Antibody Fv variants against a bacterial acyl carrier protein

Target, acyl carrier protein: MEIEPKIRAYIAENLLFSDDGFTYSDEASFLQEGIVDSIGVMELVNFIEREFGLAVQDHELIPDNLDSVAQIAAYVRRKKAA

Starting Fv: VH: DVQLQESGPSLVKPSQTLSLTCSVTGDSINSRFWSWIRKFPGNRLEYMGYVIGGMYVFYNPSLKSRISITRDTSKNQYYLDLNSVTTEDTATYYCANLAYDYWGQGTLVTVSA VL: DIVLTQSPATLSVTPGNSVSLSCRASQSVIRRVHWYQQKSHESPRLLIKYASTLNSGIPSRFRGRGRGTRFRLSINSVETEDFGMYFCQQSRGNNHTFGGGTKLEIK

A model of the two together, with the target as the first chain:
Amino acid sequence: MEIEPKIRAYIAENLLFSDDGFTYSDEASFLQEGIVDSIGVMELVNFIEREFGLAVQDHELIPDNLDSVAQIAAYVRRKKAA
Amino acid sequence: DVQLQESGPSLVKPSQTLSLTCSVTGDSINSRFWSWIRKFPGNRLEYMGYVIGGMYVFYNPSLKSRISITRDTSKNQYYLDLNSVTTEDTATYYCANLAYDYWGQGTLVTVSA
Amino acid sequence: DIVLTQSPATLSVTPGNSVSLSCRASQSVIRRVHWYQQKSHESPRLLIKYASTLNSGIPSRFRGRGRGTRFRLSINSVETEDFGMYFCQQSRGNNHTFGGGTKLEIK
Repeated sequence: MEIEPKIRAYIAENLLFSDDGFTYSDEASFLQEGIVDSIGVMELVNFIEREFGLAVQDHELIPDNLDSVAQIAAYVRRKKAA
Repeated sequence: DVQLQESGPSLVKPSQTLSLTCSVTGDSINSRFWSWIRKFPGNRLEYMGYVIGGMYVFYNPSLKSRISITRDTSKNQYYLDLNSVTTEDTATYYCANLAYDYWGQGTLVTVSA
Repeated sequence: DIVLTQSPATLSVTPGNSVSLSCRASQSVIRRVHWYQQKSHESPRLLIKYASTLNSGIPSRFRGRGRGTRFRLSINSVETEDFGMYFCQQSRGNNHTFGGGTKLEIK
């Protein structure tokens, strides 16, 4: 279960450009904290599909699945269990 | 190949609702993310909002009380509704998918009595 | 709102010369600045994302740099097709604001 570290590293490196890594809690809202924006949101979705070998369906692109590290991780676990 | 086309009225009266449609043709992979951007006279651009998957919506806070961005999956269309327009809303309106740099041609909407 | 101030408002250049366009943010946007080109009667075109990443299909004579509050777009050896409007946009704040634009025109 190495899901959360991969998501944190991707975001820190590709969206935040942070030398200190991912410094938010895993429950922090991407929209409220400005972690994800209009340019980077689909890059994050593409990363999830590529890294975890799954297809994100259009109806699954909702805040409950995608607005935090914890929510993405839970979403990925559900998709892999199905 | 993806094509975006804006449609709707070119003239709207003050206090009415401006309603525009973005029709998308081509590869369905690009139906996931759509945004609306407008360009005012004098070349000022404003980001209005976006929708992801029809359910995850962001609105520019300056427009939040007046704007609605929705979709109809059966028609592969995205909609912009802007309520209570004034002459200050006169602009060229673009639909766009910024992740892949796809833009419609833009449609000029004039708000005039 | 985070205000982006672009300078100069107009820049006249002879093709073949190089130019640098400035975008200054009223508060730090880290690297969340993007550059767009819009030629007359055309839709905008994304050039640079996240301060320095060249978008697919954009010629390498375009280069972005900056971090925090100060950002620049450079065009090495301007070509006649490069004339038009250039806008910076930030995506750190809740309102993803644009700068007022720089018009690049032939000298």

The site centered on the target's D37 and S38, beside the hydrophobic I39, V41 and M42. VL covered D37, I39, E43 and the flank around F17, while VH covered S38, V41, M42, D58 and a hydrophobic patch including L31, L61, I62 and P63. Binder residues are marked VH or VL, and unmarked residues are the target's. Numbering is sequential along each chain, not by an antibody scheme. All structures and effects on binding were computed predictions, not measurements. Each variant was made from the baseline, the best design up to that point.

In the VH G54P + VH Y56F + VH F58L + VL R31K variant, predicted recognition of the target was better, and it became the baseline. VH F56 gave up the tyrosine's hydrogen bond to D67 but stayed against L31, I62 and P63 and reached L66. VH P54 and VH L58 made light contacts where there had been no steady ones, and VL K31 remained on F17. A less polar loop may suit this hydrophobic patch, though no mutation was tested alone.

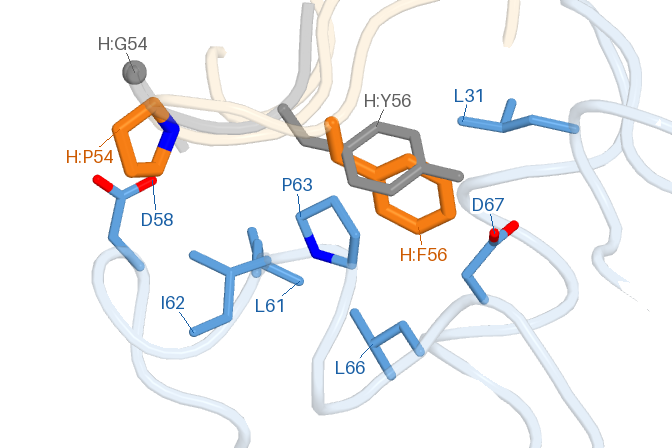
VH Y56F and VH G54P near L31, I62, P63 and D67, with old side chains gray, new ones orange and target residues blue. In every panel, a dashed line is a polar contact in that particular model; some don't hold up in repeat predictions, and the text doesn't count them.

Swapped into the baseline, VH Y50R + VH M55Y + VL K31P + VL R32I severely impaired predicted binding. The variant could not be placed reliably on the target. In the baseline, VL R32 formed a salt bridge with D37 and hydrogen bonds to the backbone of L15, G34 and I35, none of which an isoleucine side chain can make. Removing the VH Y50 ring from D37 and S38 may also have hurt.

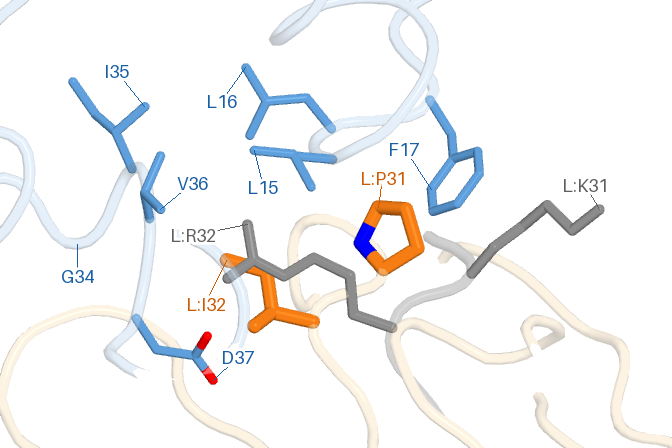
VL R32I and VL K31P with L15, F17, G34, I35 and D37.

For VH Y50L + VH I52M + VL S91V, computed affinity was far down, again without a dependable bound structure. Valine lacks the hydroxyl through which VL S91 had bonded to D37, and the VH mutations reshaped side chains that had rested on D37, S38, V41 and L61. A poorer fit at the center of the site was one possible cause.

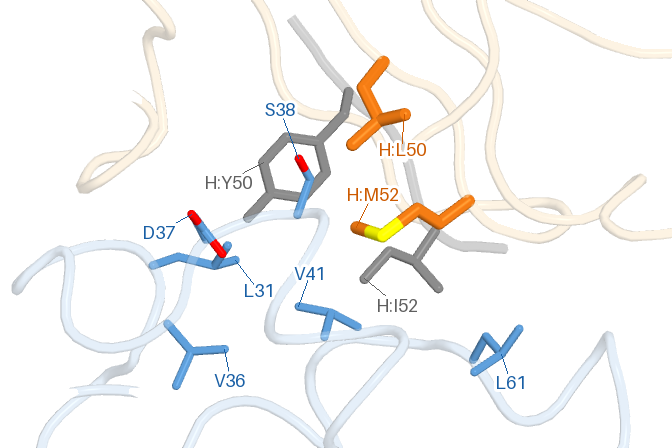
VH I52M and VH Y50L with D37, S38, V41 and L61.

VH F33V + VH A99E gave a large increase in predicted binding and was carried forward. The smaller VH V33 kept S38 and V41 but left M42, and VH E99 only grazed M42 and E43. VH N30 and the VH S31 backbone now met D58, while VH R32 lost its links to E49, V56 and L61. The loop may have settled differently around the valine, but these contacts did not clearly explain so large a gain.

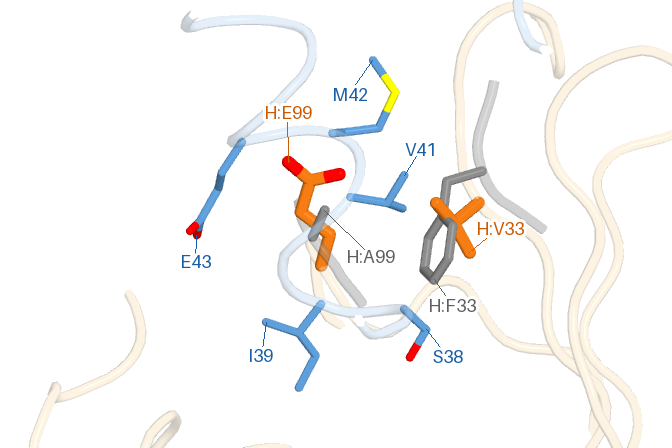
VH F33V and VH A99E with S38, V41, M42 and E43.

After VH S31G + VL I30N + VL R92K, the modelled interface was about as stable as before, so the baseline stood. VH G31 retained the hydrogen bond to D58, which used the binder's backbone and needed no side chain. VL N30 traded hydrophobic contact with L16 for a bond to its backbone. VL K92 lost the arginine's bonds to Y24, E33 and G34, suggesting that they were dispensable or offset.

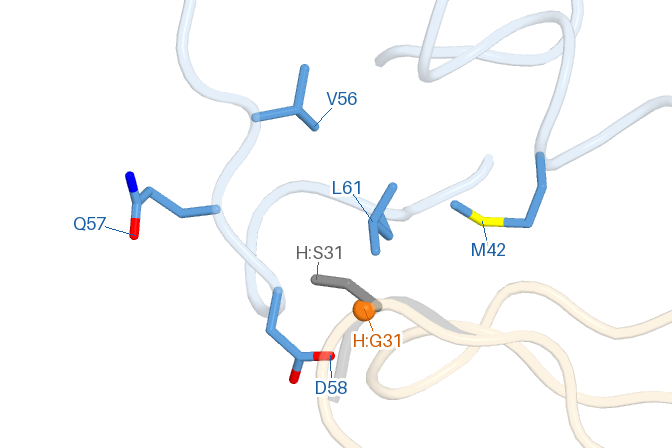
VH S31G with V56, Q57, D58 and L61.

In the VH S31F + VH F56V + VL Y50W variant, predicted recognition was much poorer. VH F31 gained broad contact, including M42, V45 and L61, but VH V56 no longer reached L31, L61 or L66. VL W50 lacked the tyrosine's bonds to D37 and G40, and the salt bridge from VL K49 to E43 disappeared. Thinner coverage of the hydrophobic patch and a bulkier ring near I39 could each have contributed.

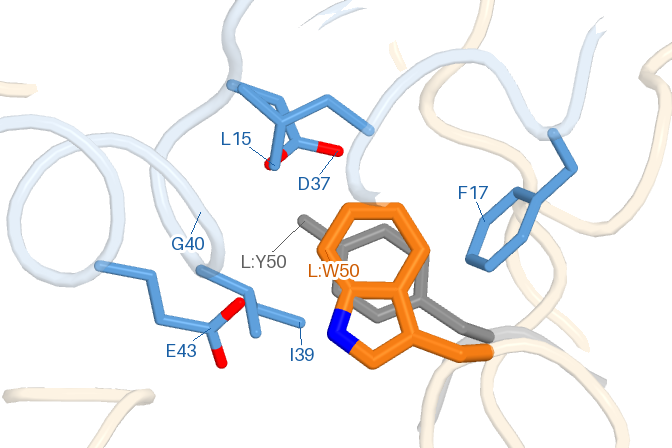
VL Y50W with F17, D37, I39, G40 and E43.

Introducing VH N30A + VH I52L + VL N55M boosted predicted binding and set a new baseline. VH L52 added V41 to the isoleucine's contacts with M42 and L61. Nearby, VH V33 gained M42, and VH Y50 gained D37 and V41. VH A30 still touched D58, and VL M55 had no lasting contact. Closer hydrophobic packing around V41 and M42 was a plausible reason for the combined effect.

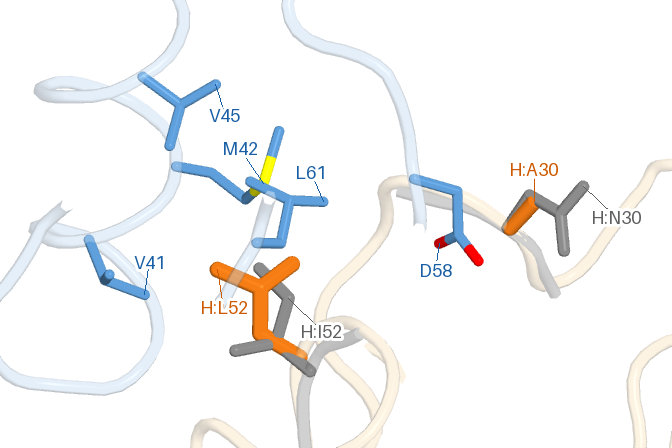
VH I52L and VH N30A with V41, M42, D58 and L61.

With VH G53K + VL I30Y, computed affinity dropped sharply. VH K53 formed a salt bridge with D58, but its neighbor VH L52 came away from V41 and M42. VL Y30 only skimmed L16 and F17, where isoleucine had sat closely. The new charge pair apparently could not make up for the looser hydrophobic fit.

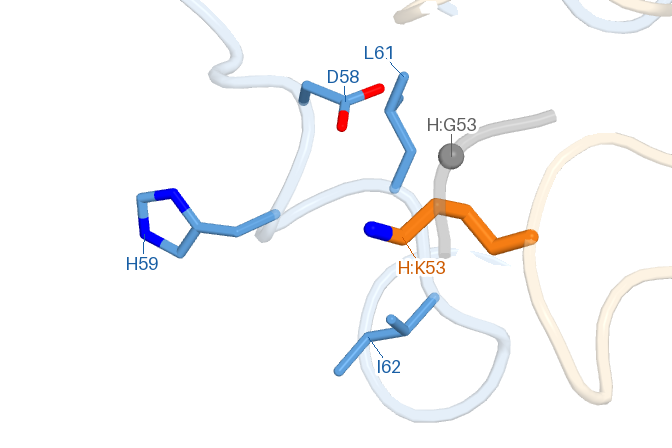
VH G53K with D58, H59, L61 and I62.

VL I30F + VL K31R + VL Y50F + VL S91A brought essentially no change in predicted binding and was not kept. VL F30 and VL R31 both lay against F17. VL F50 stayed on F17 and I39, and VL A91 on D37, but the hydrogen bonds from both positions were gone, as was the VL R32 salt bridge. New links from VL H34 to D37 and from VL R67 to D19 may have compensated.

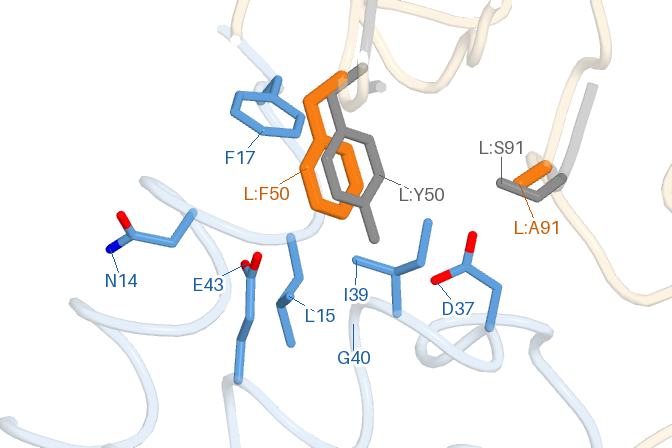
VL Y50F and VL S91A with F17, D37, I39 and G40.

After VH G53N + VH L98F + VH E99W, the interface was predicted to be far less stable. No trustworthy bound arrangement emerged, so the new contacts were unknown. VH G53 had lain near D58 and L61, VH L98 near S38 and I39, and VH E99 against M42. Every replacement was larger, which suggested crowding.

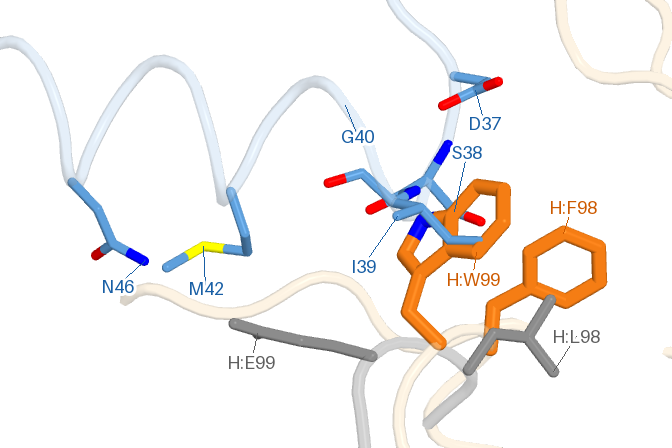
VH E99W and VH L98F laid onto the baseline's pose, with S38, I39 and M42.

In the VL H34S + VL Y50L + VL S91L variant, predicted recognition was poorer. VL S34 hardly reached I39, which the histidine had covered, and VL L50 kept only F17. VL L91 touched D37 and I39 but made no hydrogen bond. Since the earlier loss of the hydroxyls at VL positions 50 and 91 had been tolerated, the cost here may have come from removing the rings around I39, including a histidine able to bond to D37.

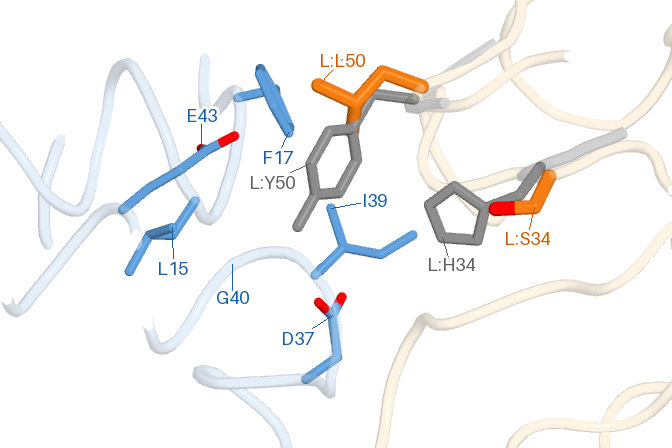
VL Y50L and VL H34S with F17, D37, I39 and G40.

Placed in the baseline, VH S35R + VH L52G + VL Y50R greatly weakened predicted binding. The binding geometry was left uncertain. Glycine removed the VH L52 side chain from V41, M42 and L61, while arginines replaced the small VH S35 near S38 and the VL Y50 ring on F17 and I39. Lost packing and long charged groups in tight spaces were both plausible causes.

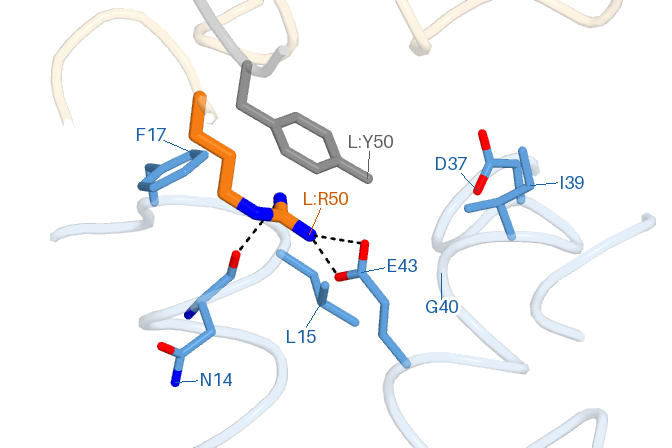
VL Y50R with F17, D37, I39 and E43.

For VH R32K + VH M55T + VH L98I, computed affinity was up, and this variant became the baseline. VH K32 brushed M42 as the arginine had, VH T55 exchanged firm contact with I62 for glancing contact along L61 to P63, and VH I98 stayed near S38. VL R92 regained its bond to Y24, but VH L52 and VH E99 left M42, and VH E99 approached the like-charged E43. The contacts did not account for the improvement.

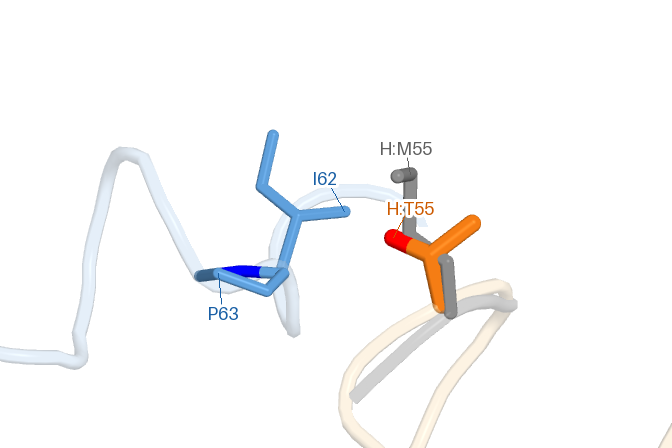
VH M55T with I62 and P63.

VH S35D + VL N94S left predicted binding about the same and was not adopted. VH D35 turned a faint contact with S38 into a hydrogen bond, while VL S94 lost the asparagine's light touch along L31 to G34. The effects may have been small, or may have cancelled.

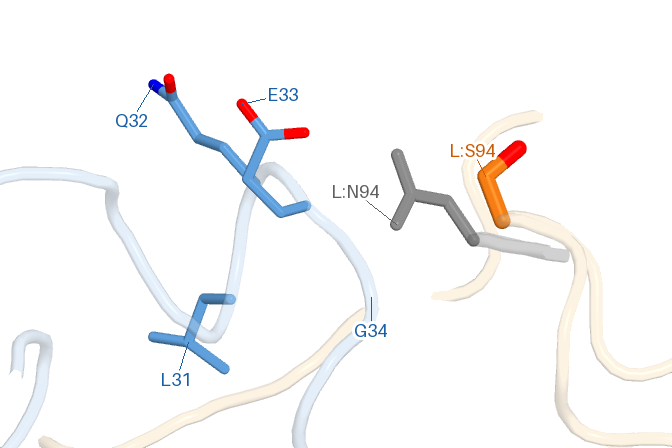
VL N94S with L31, Q32, E33 and G34.

After VH Y50L + VL N94Q + VL H96R, the modelled interface was less stable. VH L50 held S38 but lost the tyrosine's contacts with D37 and V41. VL Q94 gained bonds to the backbone of L31 and Q32, and VL R96 lay against D37 as the histidine had, without a salt bridge. Loss of the ring was a likely contributor, consistent with the other variants that replaced VH Y50, although none isolated it.

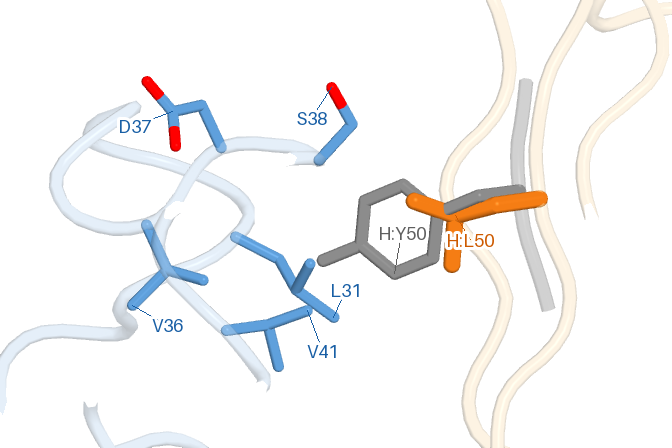
VH Y50L with V36, D37, S38 and V41.

The best design overall was the baseline reached with VH R32K + VH M55T + VH L98I, predicted to bind far better than the start and with a confidently modelled interface. In all, it carried N30A, R32K, F33V, I52L, G54P, M55T, Y56F, F58L, L98I and A99E in VH, and R31K and N55M in VL.

Final Fv: VH: DVQLQESGPSLVKPSQTLSLTCSVTGDSIASKVWSWIRKFPGNRLEYMGYVLGPTFVLYNPSLKSRISITRDTSKNQYYLDLNSVTTEDTATYYCANIEYDYWGQGTLVTVSA VL: DIVLTQSPATLSVTPGNSVSLSCRASQSVIKRVHWYQQKSHESPRLLIKYASTLMSGIPSRFRGRGRGTRFRLSINSVETEDFGMYFCQQSRGNNHTFGGGTKLEIK

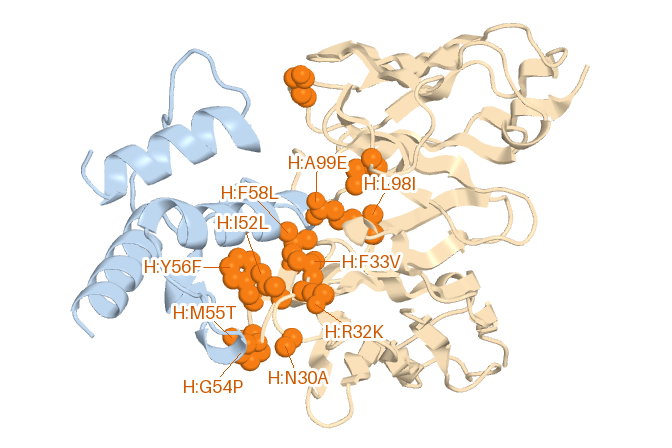
The whole final complex, with the target pale blue, the binder pale orange and side chains that differ from the start as orange spheres.

Because mutations always came in groups, the preferences at single positions remained inferences. On the VH side, the predictions favored a close hydrophobic fit: an aromatic VH Y50 over D37, S38 and V41, an aliphatic VH L52 against V41 and L61, and VH F56 spread across L31, I62, P63 and L66, flanked by VH P54 and VH L58. A compact VH V33 was favored together with VH E99, and VH R71 paired with D58.

On the VL side, the predictions favored rings around I39, with histidine at VL 34 and tyrosine or phenylalanine at VL 50. D37 was suited by a small residue at VL 91 and polar partners such as VL R32, while VL K49 paired with E43. The predictions argued against replacing the ring at position 50 of either chain with leucine or arginine, shrinking VH 52 or VH 56, enlarging VH G53, or putting large aromatics at VH 98 and VH 99. They did not reward an extra salt bridge or hydrogen bond that came with lost packing around V41 and M42.